Scientist: The target is glutaredoxin from Georgenia: MSTSPARVTVVTAPGCPFYAGVVNTLDKLAERHDLTVIEVLAQTPEGMVLVDEFRPAMMPLVLVDGVYFSEGVLPAERLEQRLAETRSA

The starting minibinder is: SSEAIDAAVEYFKENKGEDSGITAEEFEQKLIEVLEAKSEDAAFALLDELMNKYGLEEAVAVLFKRNPELYNRYSRRALQ

In silico complex, binder last:
């Protein structure tokens, strides 16, 4: 049982074609998992650091607990497996 | 066809793309039409169809990864 929610950071730009799908996936996963979604705009200082570090070809860039997870499309089943593995302790 | 198209079609084949209701050959032809479109409006309408109607966002994302200029133009149109 986790003592804190998983931190899912979504780095995005306005108008990204994948943004709605990412948010929908995270909303559905939040119904079954304890997670906190942190949205960061790519043009903010915080977003620019993340974009410079991870250099995604597409937005949104998704990090789980600060670790690169995906860019563009968010693979729901893979994220759910990752959440189960990291939160089973 | 270009490397970008070939990569997207391979992803489609490996990831049950035909569950969308179109074949790999139809998907490839639609991607060719995107890249050869006479106008941006025609290209973007095809991309919308592939992503929204057929649910092929993951395969289209493979195309975008190999063609970042197309991704940037498509993303920017939504800001305007």
């Amino acid at each position: 049982m986790s003592t804190s929610p998983a931190r899912v950071t979504v780095v995005t730009a306005p108008g990204c074609p994948f943004y709605a799908g990412v948010v929908n996936t995270l909303d559905k996963l939040a119904e079954r998992h304890d997670l906190t979604v942190i949205e960061v705009l790519a043009q903010t200082p915080e977003g620019m650091v993340l974009v410079d570090e991870f250099r995604p070809a597409m937005m949104p860039l998704v990090l789980v607990d600060g670790v690169y997870f995906s860019e563009g499309v968010l693979p729901a089943e893979r994220l759910e497996q990752r959440l189960a593995e990291t939160r089973s302790a | 066809s270009s490397e970008a198209i070939d990569a997207a079609v391979e992803y489609f084949k490996e990831n049950k793309g035909e569950d969308s209701g179109i074949t790999a050959e139809e998907f490839e032809q639609k991607l060719i039409e995107v890249l050869e479109a006479k106008s941006e409006d025609a290209a973007f309408a095809l991309l919308d169809e592939l992503m929204n109607k057929y649910g092929l966002e993951e395969a289209v994302a493979v195309l975008f990864k190999r063609n970042p200029e197309l991704y940037n133009r498509y993303s920017r149109r939504a800001l305007q």

Colleague: All structures and effects here are computed, and none is confirmed by experiment.

Scientist: The first variant makes F64I and K65F in binder helix 4. Phe64 rests against the target's Phe18, and Lys65 grazes its Met58. Briefly, what happens to predicted binding?

Colleague: It is impaired, and no reliable pose emerges. Isoleucine may be a poor substitute for one ring meeting another, but either substitution could be responsible.

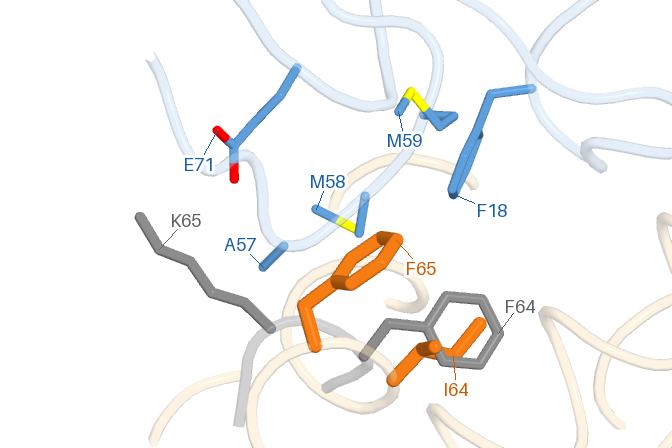
F64I and K65F overlaid on the earlier pose near target Phe18 and Met58, with old side chains gray, new ones orange and target residues blue. Dashes in these pictures mark polar contacts in a single prediction; the discussion ignores those that don't recur across predictions.

Scientist: In the starting binder, Met51 in helix 3 touches target Pro17 and Phe18, while Glu58 in helix 4 touches target Val73. Do M51L and E58A together improve recognition?

Colleague: No, predicted recognition is far worse, with no dependable placement. Leucine is branched and less flexible than methionine, and alanine lacks glutamate's reach, so either might spoil the fit.

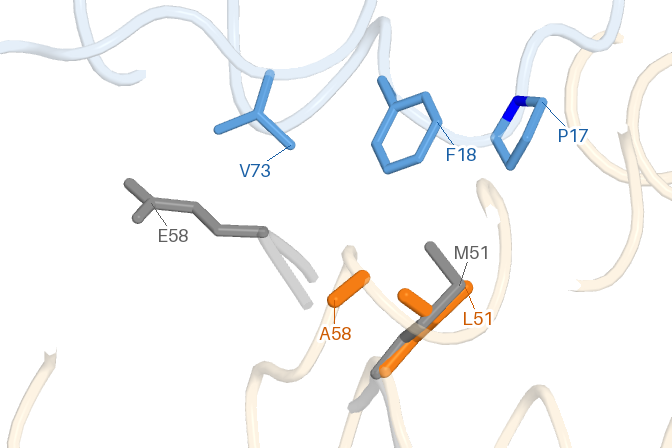
M51L and E58A overlaid on the earlier pose, with target Pro17, Phe18 and Val73.

Scientist: Do E57Q, E58D and Y74W leave affinity intact? Binder Glu57 lies against target Phe18, Glu58 against Val73, and Tyr74, in helix 5, against Pro17.

Colleague: No, predicted affinity drops and the pose becomes uncertain. These look conservative, but they remove a charge, shorten a side chain and enlarge a ring. Their effects can't be separated.

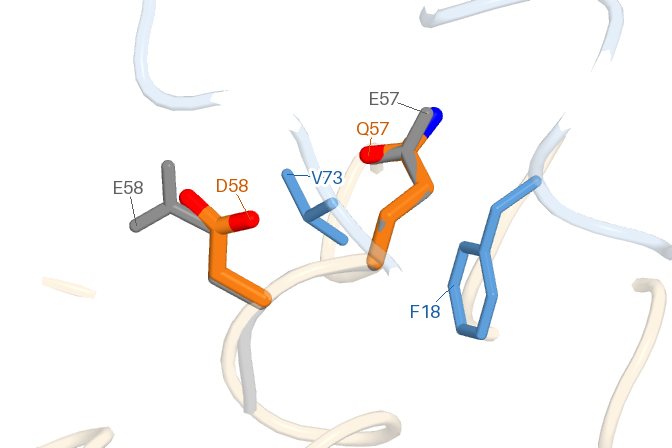
E57Q and E58D overlaid on the earlier pose, with target Phe18 and Val73.

Scientist: Now M51I, E57N, F64I and Y74W, all replacing residues that touch the target's Pro17 or Phe18. What is the effect on binding?

Colleague: It is predicted to weaken, again without a trustworthy pose. Reshaping so much around that pair of target rings probably disrupts a close fit.

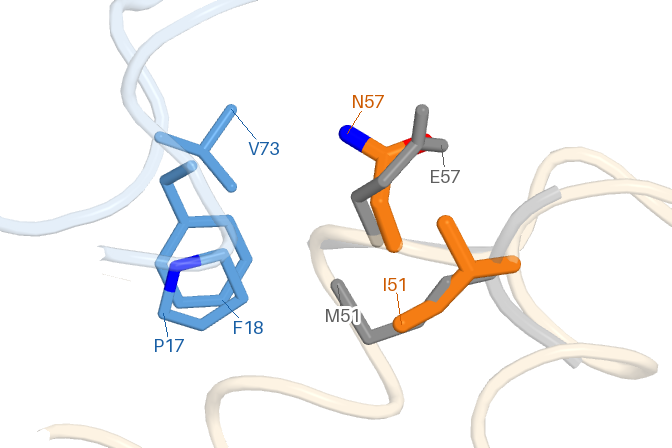
M51I and E57N overlaid on the earlier pose, with target Pro17, Phe18 and Val73.

Scientist: In binder helix 5, Tyr71 contacts target Pro17, Phe18 and Met58 and hydrogen-bonds to the Met59 backbone. Tyr74 meets Pro17, and Ser75 brushes Gly15 and Pro17. Is recognition better with Y71L, Y74A and S75L?

Colleague: No, it is computed to be much worse, and the binder finds no convincing position. Both rings go, along with the ability to make that hydrogen bond, and Leu75 may crowd the target loop. The starting design remains the best so far.

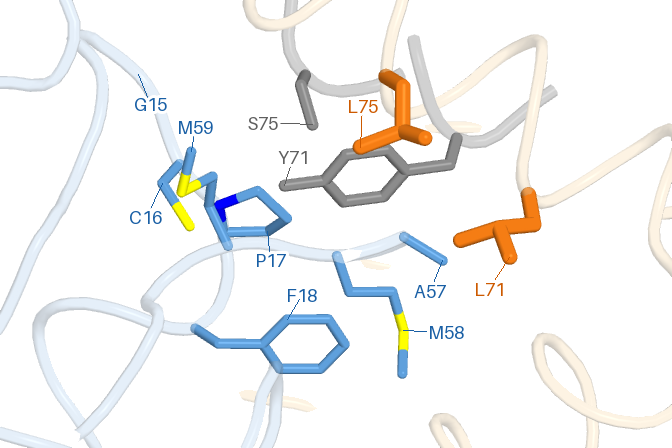
Y71L and S75L near target Gly15, Pro17, Phe18 and Met59.

Scientist: Ala78, also in helix 5, only skims target Gly15. Does affinity survive A78Q?

Colleague: Yes, predicted affinity is about the same. Gln78 settles against Gly15, as does binder Leu79, but the added contact brings no clear benefit and the substitution isn't kept.

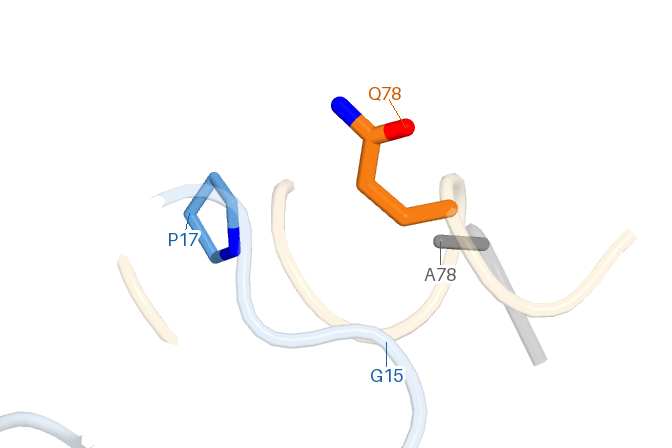
A78Q beside target Gly15 and Pro17.

Scientist: What do K38D and E57I do to binding? Lys38 sits in a binder loop without steady target contact, and Glu57 touches target Phe18.

Colleague: They are predicted to improve it, making this the best design so far. Ile57 still meets Phe18, and Asp38 stays off the target. Binder Arg77 gains a hydrogen bond to the Gly15 backbone, while Leu79 leaves target Pro14. A nonpolar side chain may suit Phe18, but neither substitution is isolated.

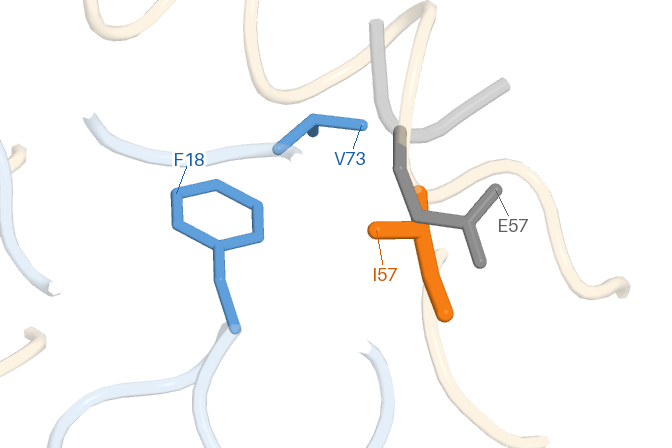
E57I with target Phe18 and Val73.

Scientist: So Leu79, near the end of helix 5, now has no lasting contact. Does L79A improve recognition?

Colleague: No, modelled recognition worsens. Ala79 touches target Pro14, but Arg77 loses its hydrogen bond to Gly15. That may be a poor trade in this design, and Leu79 stays.

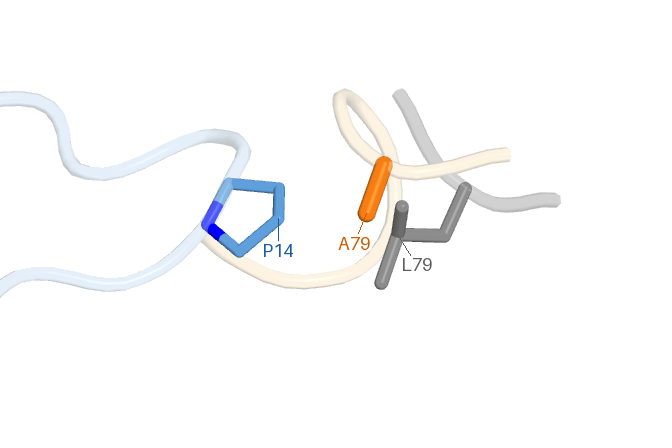
L79A beside target Pro14.

Scientist: Next come Y11A, L46I, I57E and A61M. Tyr11 in helix 1 and Leu46 in helix 3 don't engage the target; Ile57 and Ala61 in helix 4 both touch its Phe18. Is affinity intact?

Colleague: Predicted affinity actually rises greatly, and this becomes the best design so far. Met61 keeps Phe18 and extends to target Met58, Gly72 and Val73. The restored Glu57 still touches Phe18, positions 11 and 46 remain uninvolved, and binder Tyr71 loses contact with Phe18. Methionine plausibly fills a nonpolar space that alanine can't, though the gain belongs to the whole set.

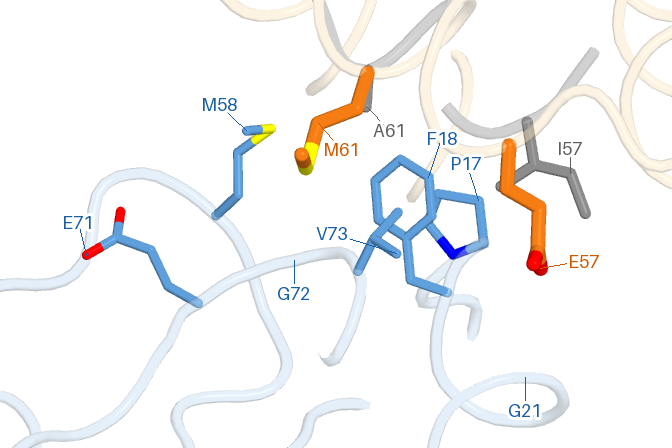
A61M and I57E with target Phe18, Met58, Gly72 and Val73.

Scientist: With Met61 spanning that patch and Leu79 back against target Pro14, how do M61Q and L79G affect binding?

Colleague: There is essentially no predicted effect. Gln61 keeps target Phe18, Met58 and Val73, loses Gly72 and hydrogen-bonds to the Val73 backbone. Gly79 lets go of Pro14. Reach may matter more than a wholly nonpolar side chain at 61, unless the substitutions offset each other. Neither is kept.

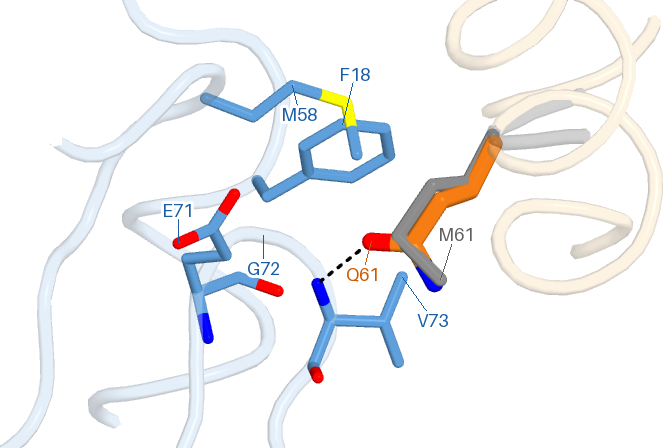
M61Q with target Phe18, Met58, Gly72 and Val73.

Scientist: Do Y71L, R77H and L79V sharpen recognition? Tyr71 touches target Pro17 and Met58 and bonds to the Met59 backbone, Arg77 bonds to the Gly15 backbone, and Leu79 touches Pro14.

Colleague: No, predicted recognition deteriorates badly, leaving no credible pose. Leucine lacks tyrosine's ring and hydroxyl, and histidine is shorter than arginine, so both backbone hydrogen bonds are plausible casualties.

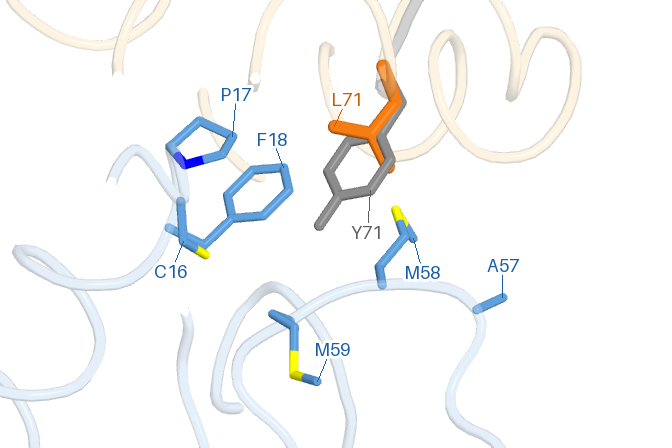
Y71L overlaid on the earlier pose, with target Pro17, Met58 and Met59.

Scientist: In the best design so far, Ala78 has no steady contact. Does A78Q preserve affinity here?

Colleague: No, computed affinity drops. Gln78 reaches target Gly15, while Arg77 loses its hydrogen bond there. The neighbors may compete for that glycine. The same substitution was neutral earlier, when there was no such bond to lose.

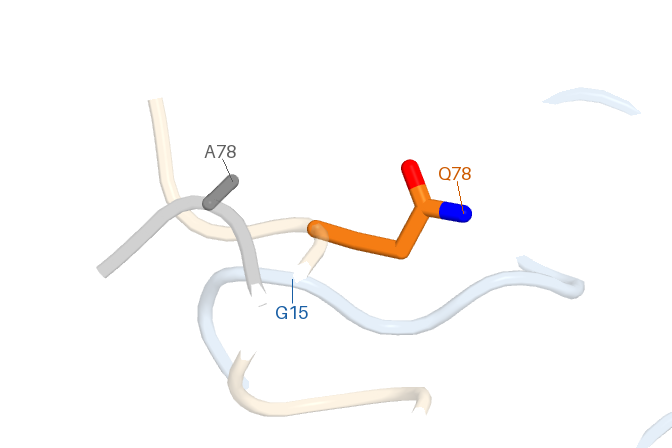
A78Q beside target Gly15.

Scientist: Val34, in binder helix 2, is away from the target. Briefly, V34I and binding?

Colleague: The prediction improves, giving a new best design so far. Ile34 doesn't touch the target either, so contacts don't explain it. The extra carbon might improve packing within the binder.

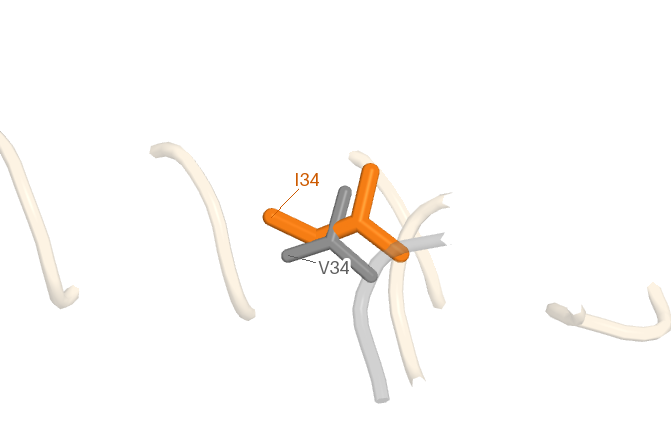
V34I, with no target residue close enough to be drawn.

Scientist: Consider M51Q, E58Q, F64A and S75L. Met51 touches target Pro17 and Phe18, Glu58 touches Val73, Phe64 touches Phe18, and Ser75 lightly brushes the stretch from Pro14 to Pro17. Does recognition improve?

Colleague: No, it is predicted to be far worse, with no settled pose. Likely problems include less nonpolar surface around Phe18 and added bulk at 75, but no single substitution can be blamed.

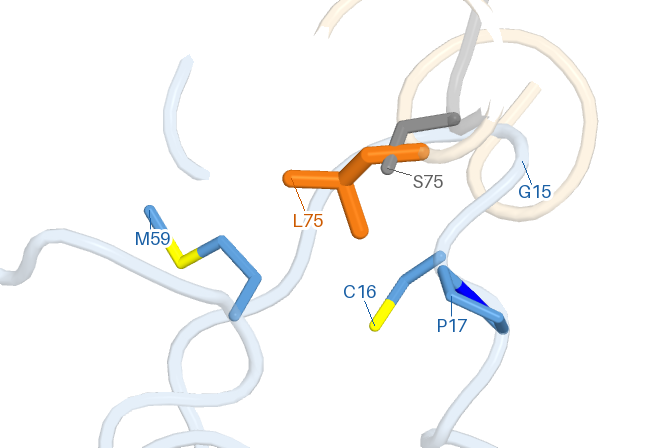
S75L overlaid on the earlier pose, with target Gly15, Cys16, Pro17 and Met59.

Scientist: At this point Arg73, Ala78 and Leu79 in binder helix 5 all lack steady target contacts. Does affinity hold with R73S, A78Q and L79A?

Colleague: It actually increases in the prediction, and all three are carried forward. Gln78 lies against target Gly15 and Ala79 against Pro14, while Ser73 makes no contact. Arg77 again loses its hydrogen bond, so that bond is evidently dispensable. Neither A78Q nor L79A helped alone in earlier designs. They may work together, or depend on Ser73 or Ile34.

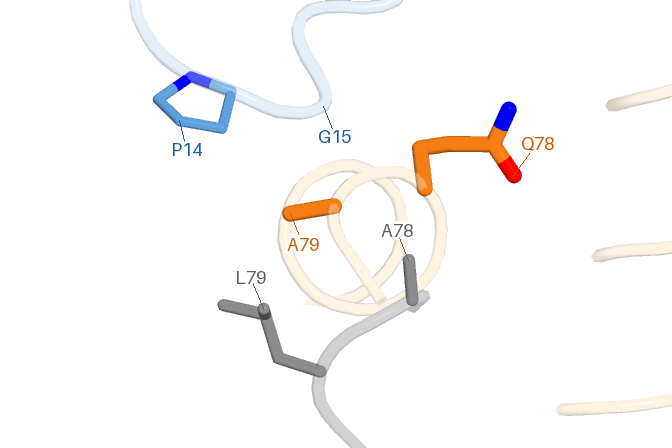
A78Q and L79A beside target Pro14 and Gly15, with the old binder overlaid on the new pose.

Scientist: What about F64W and Y74F, where Phe64 meets target Phe18 and Tyr74 meets Pro17? What happens to binding?

Colleague: It is predicted to suffer severely, and the binder adopts a different pose. Trp64 now touches target Ala13, Ala57, Met58 and Met59, and Phe74 has no steady contact. The larger ring may not fit beside Phe18, though the missing hydroxyl at 74 could also matter.

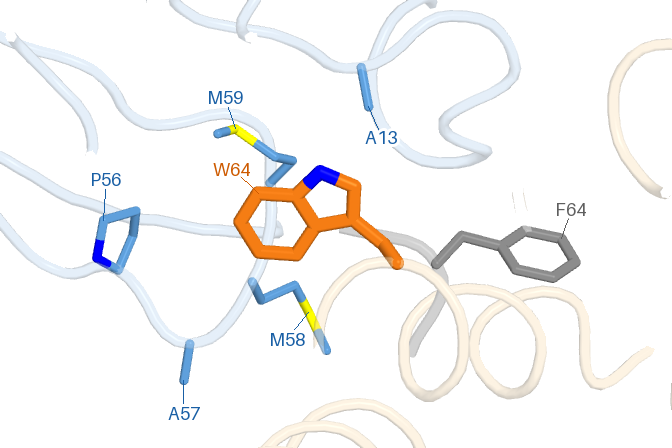
F64W near target Ala13, Ala57, Met58 and Met59, with the old binder overlaid on the new pose.

Scientist: Tyr71 still lies against target Pro17 and Met58 and bonds to the Met59 backbone. Does Y71E give better recognition?

Colleague: No, predicted recognition falls sharply, and no pose is reliable. This isolates Tyr71. Glutamate removes its ring and hydroxyl and puts a charge by nonpolar residues. Since the leucine variants also fared badly, the site probably needs more than nonpolar bulk.

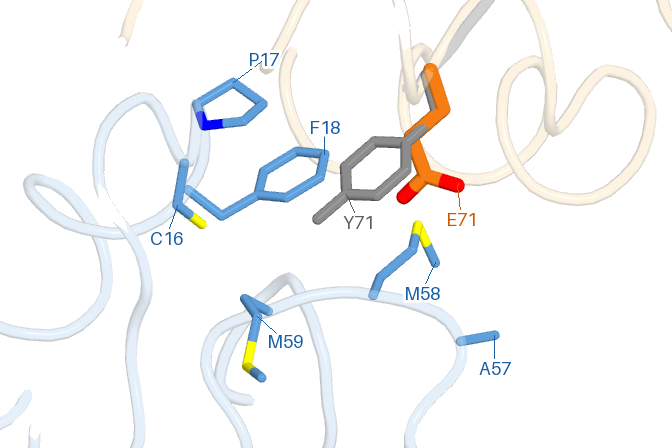
Y71E overlaid on the earlier pose, with target Pro17, Met58 and Met59.

Scientist: Which design is best overall?

Colleague: The one carrying Y11A, V34I, K38D, L46I, A61M, R73S, A78Q and L79A. It has a confidently modelled interface and is predicted to bind far better than the start: SSEAIDAAVEAFKENKGEDSGITAEEFEQKLIEILEADSEDAAFAILDELMNKYGLEEAVMVLFKRNPELYNSYSRRQAQ

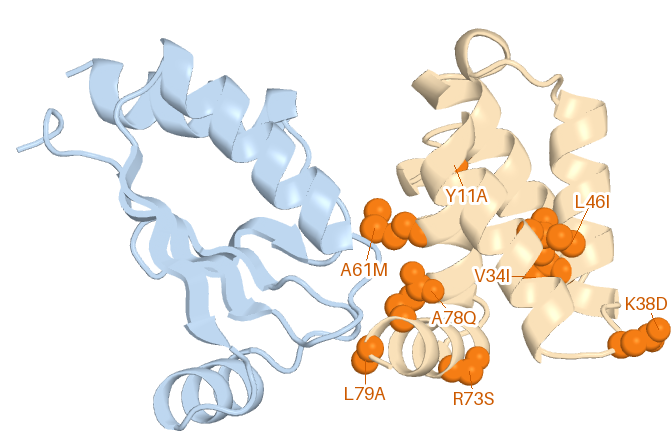
The final complex, with the target pale blue, the binder pale orange and side chains that differ from the start as orange spheres.

Scientist: What does this target want from a binder?

Colleague: The predictions favor close packing around its Pro17 and Phe18. Binder Tyr71 has the clearest support, laying a ring against Pro17 and Met58 and hydrogen-bonding to the Met59 backbone. Flexible Met51 and aromatic Phe64 and Tyr74 complete that cover, with Glu58 against target Val73 and Lys65 against Met58. Their support is less direct, because they were only changed in groups.

Binder position 61 appears to want a long side chain, methionine or glutamine, reaching from target Phe18 to Met58 and Val73. Position 57 accepts glutamate or isoleucine beside Phe18. At the edge, Gln78 and small Ala79 fit target Gly15 and Pro14, but their value depends on the rest of the binder.

The predictions argue against replacing Tyr71 and, more tentatively, against adding bulk at 64, 74 or 75 or reshaping several contacts around Phe18 at once. They also show that an extra contact need not help, while a substitution away from the interface, such as V34I, can.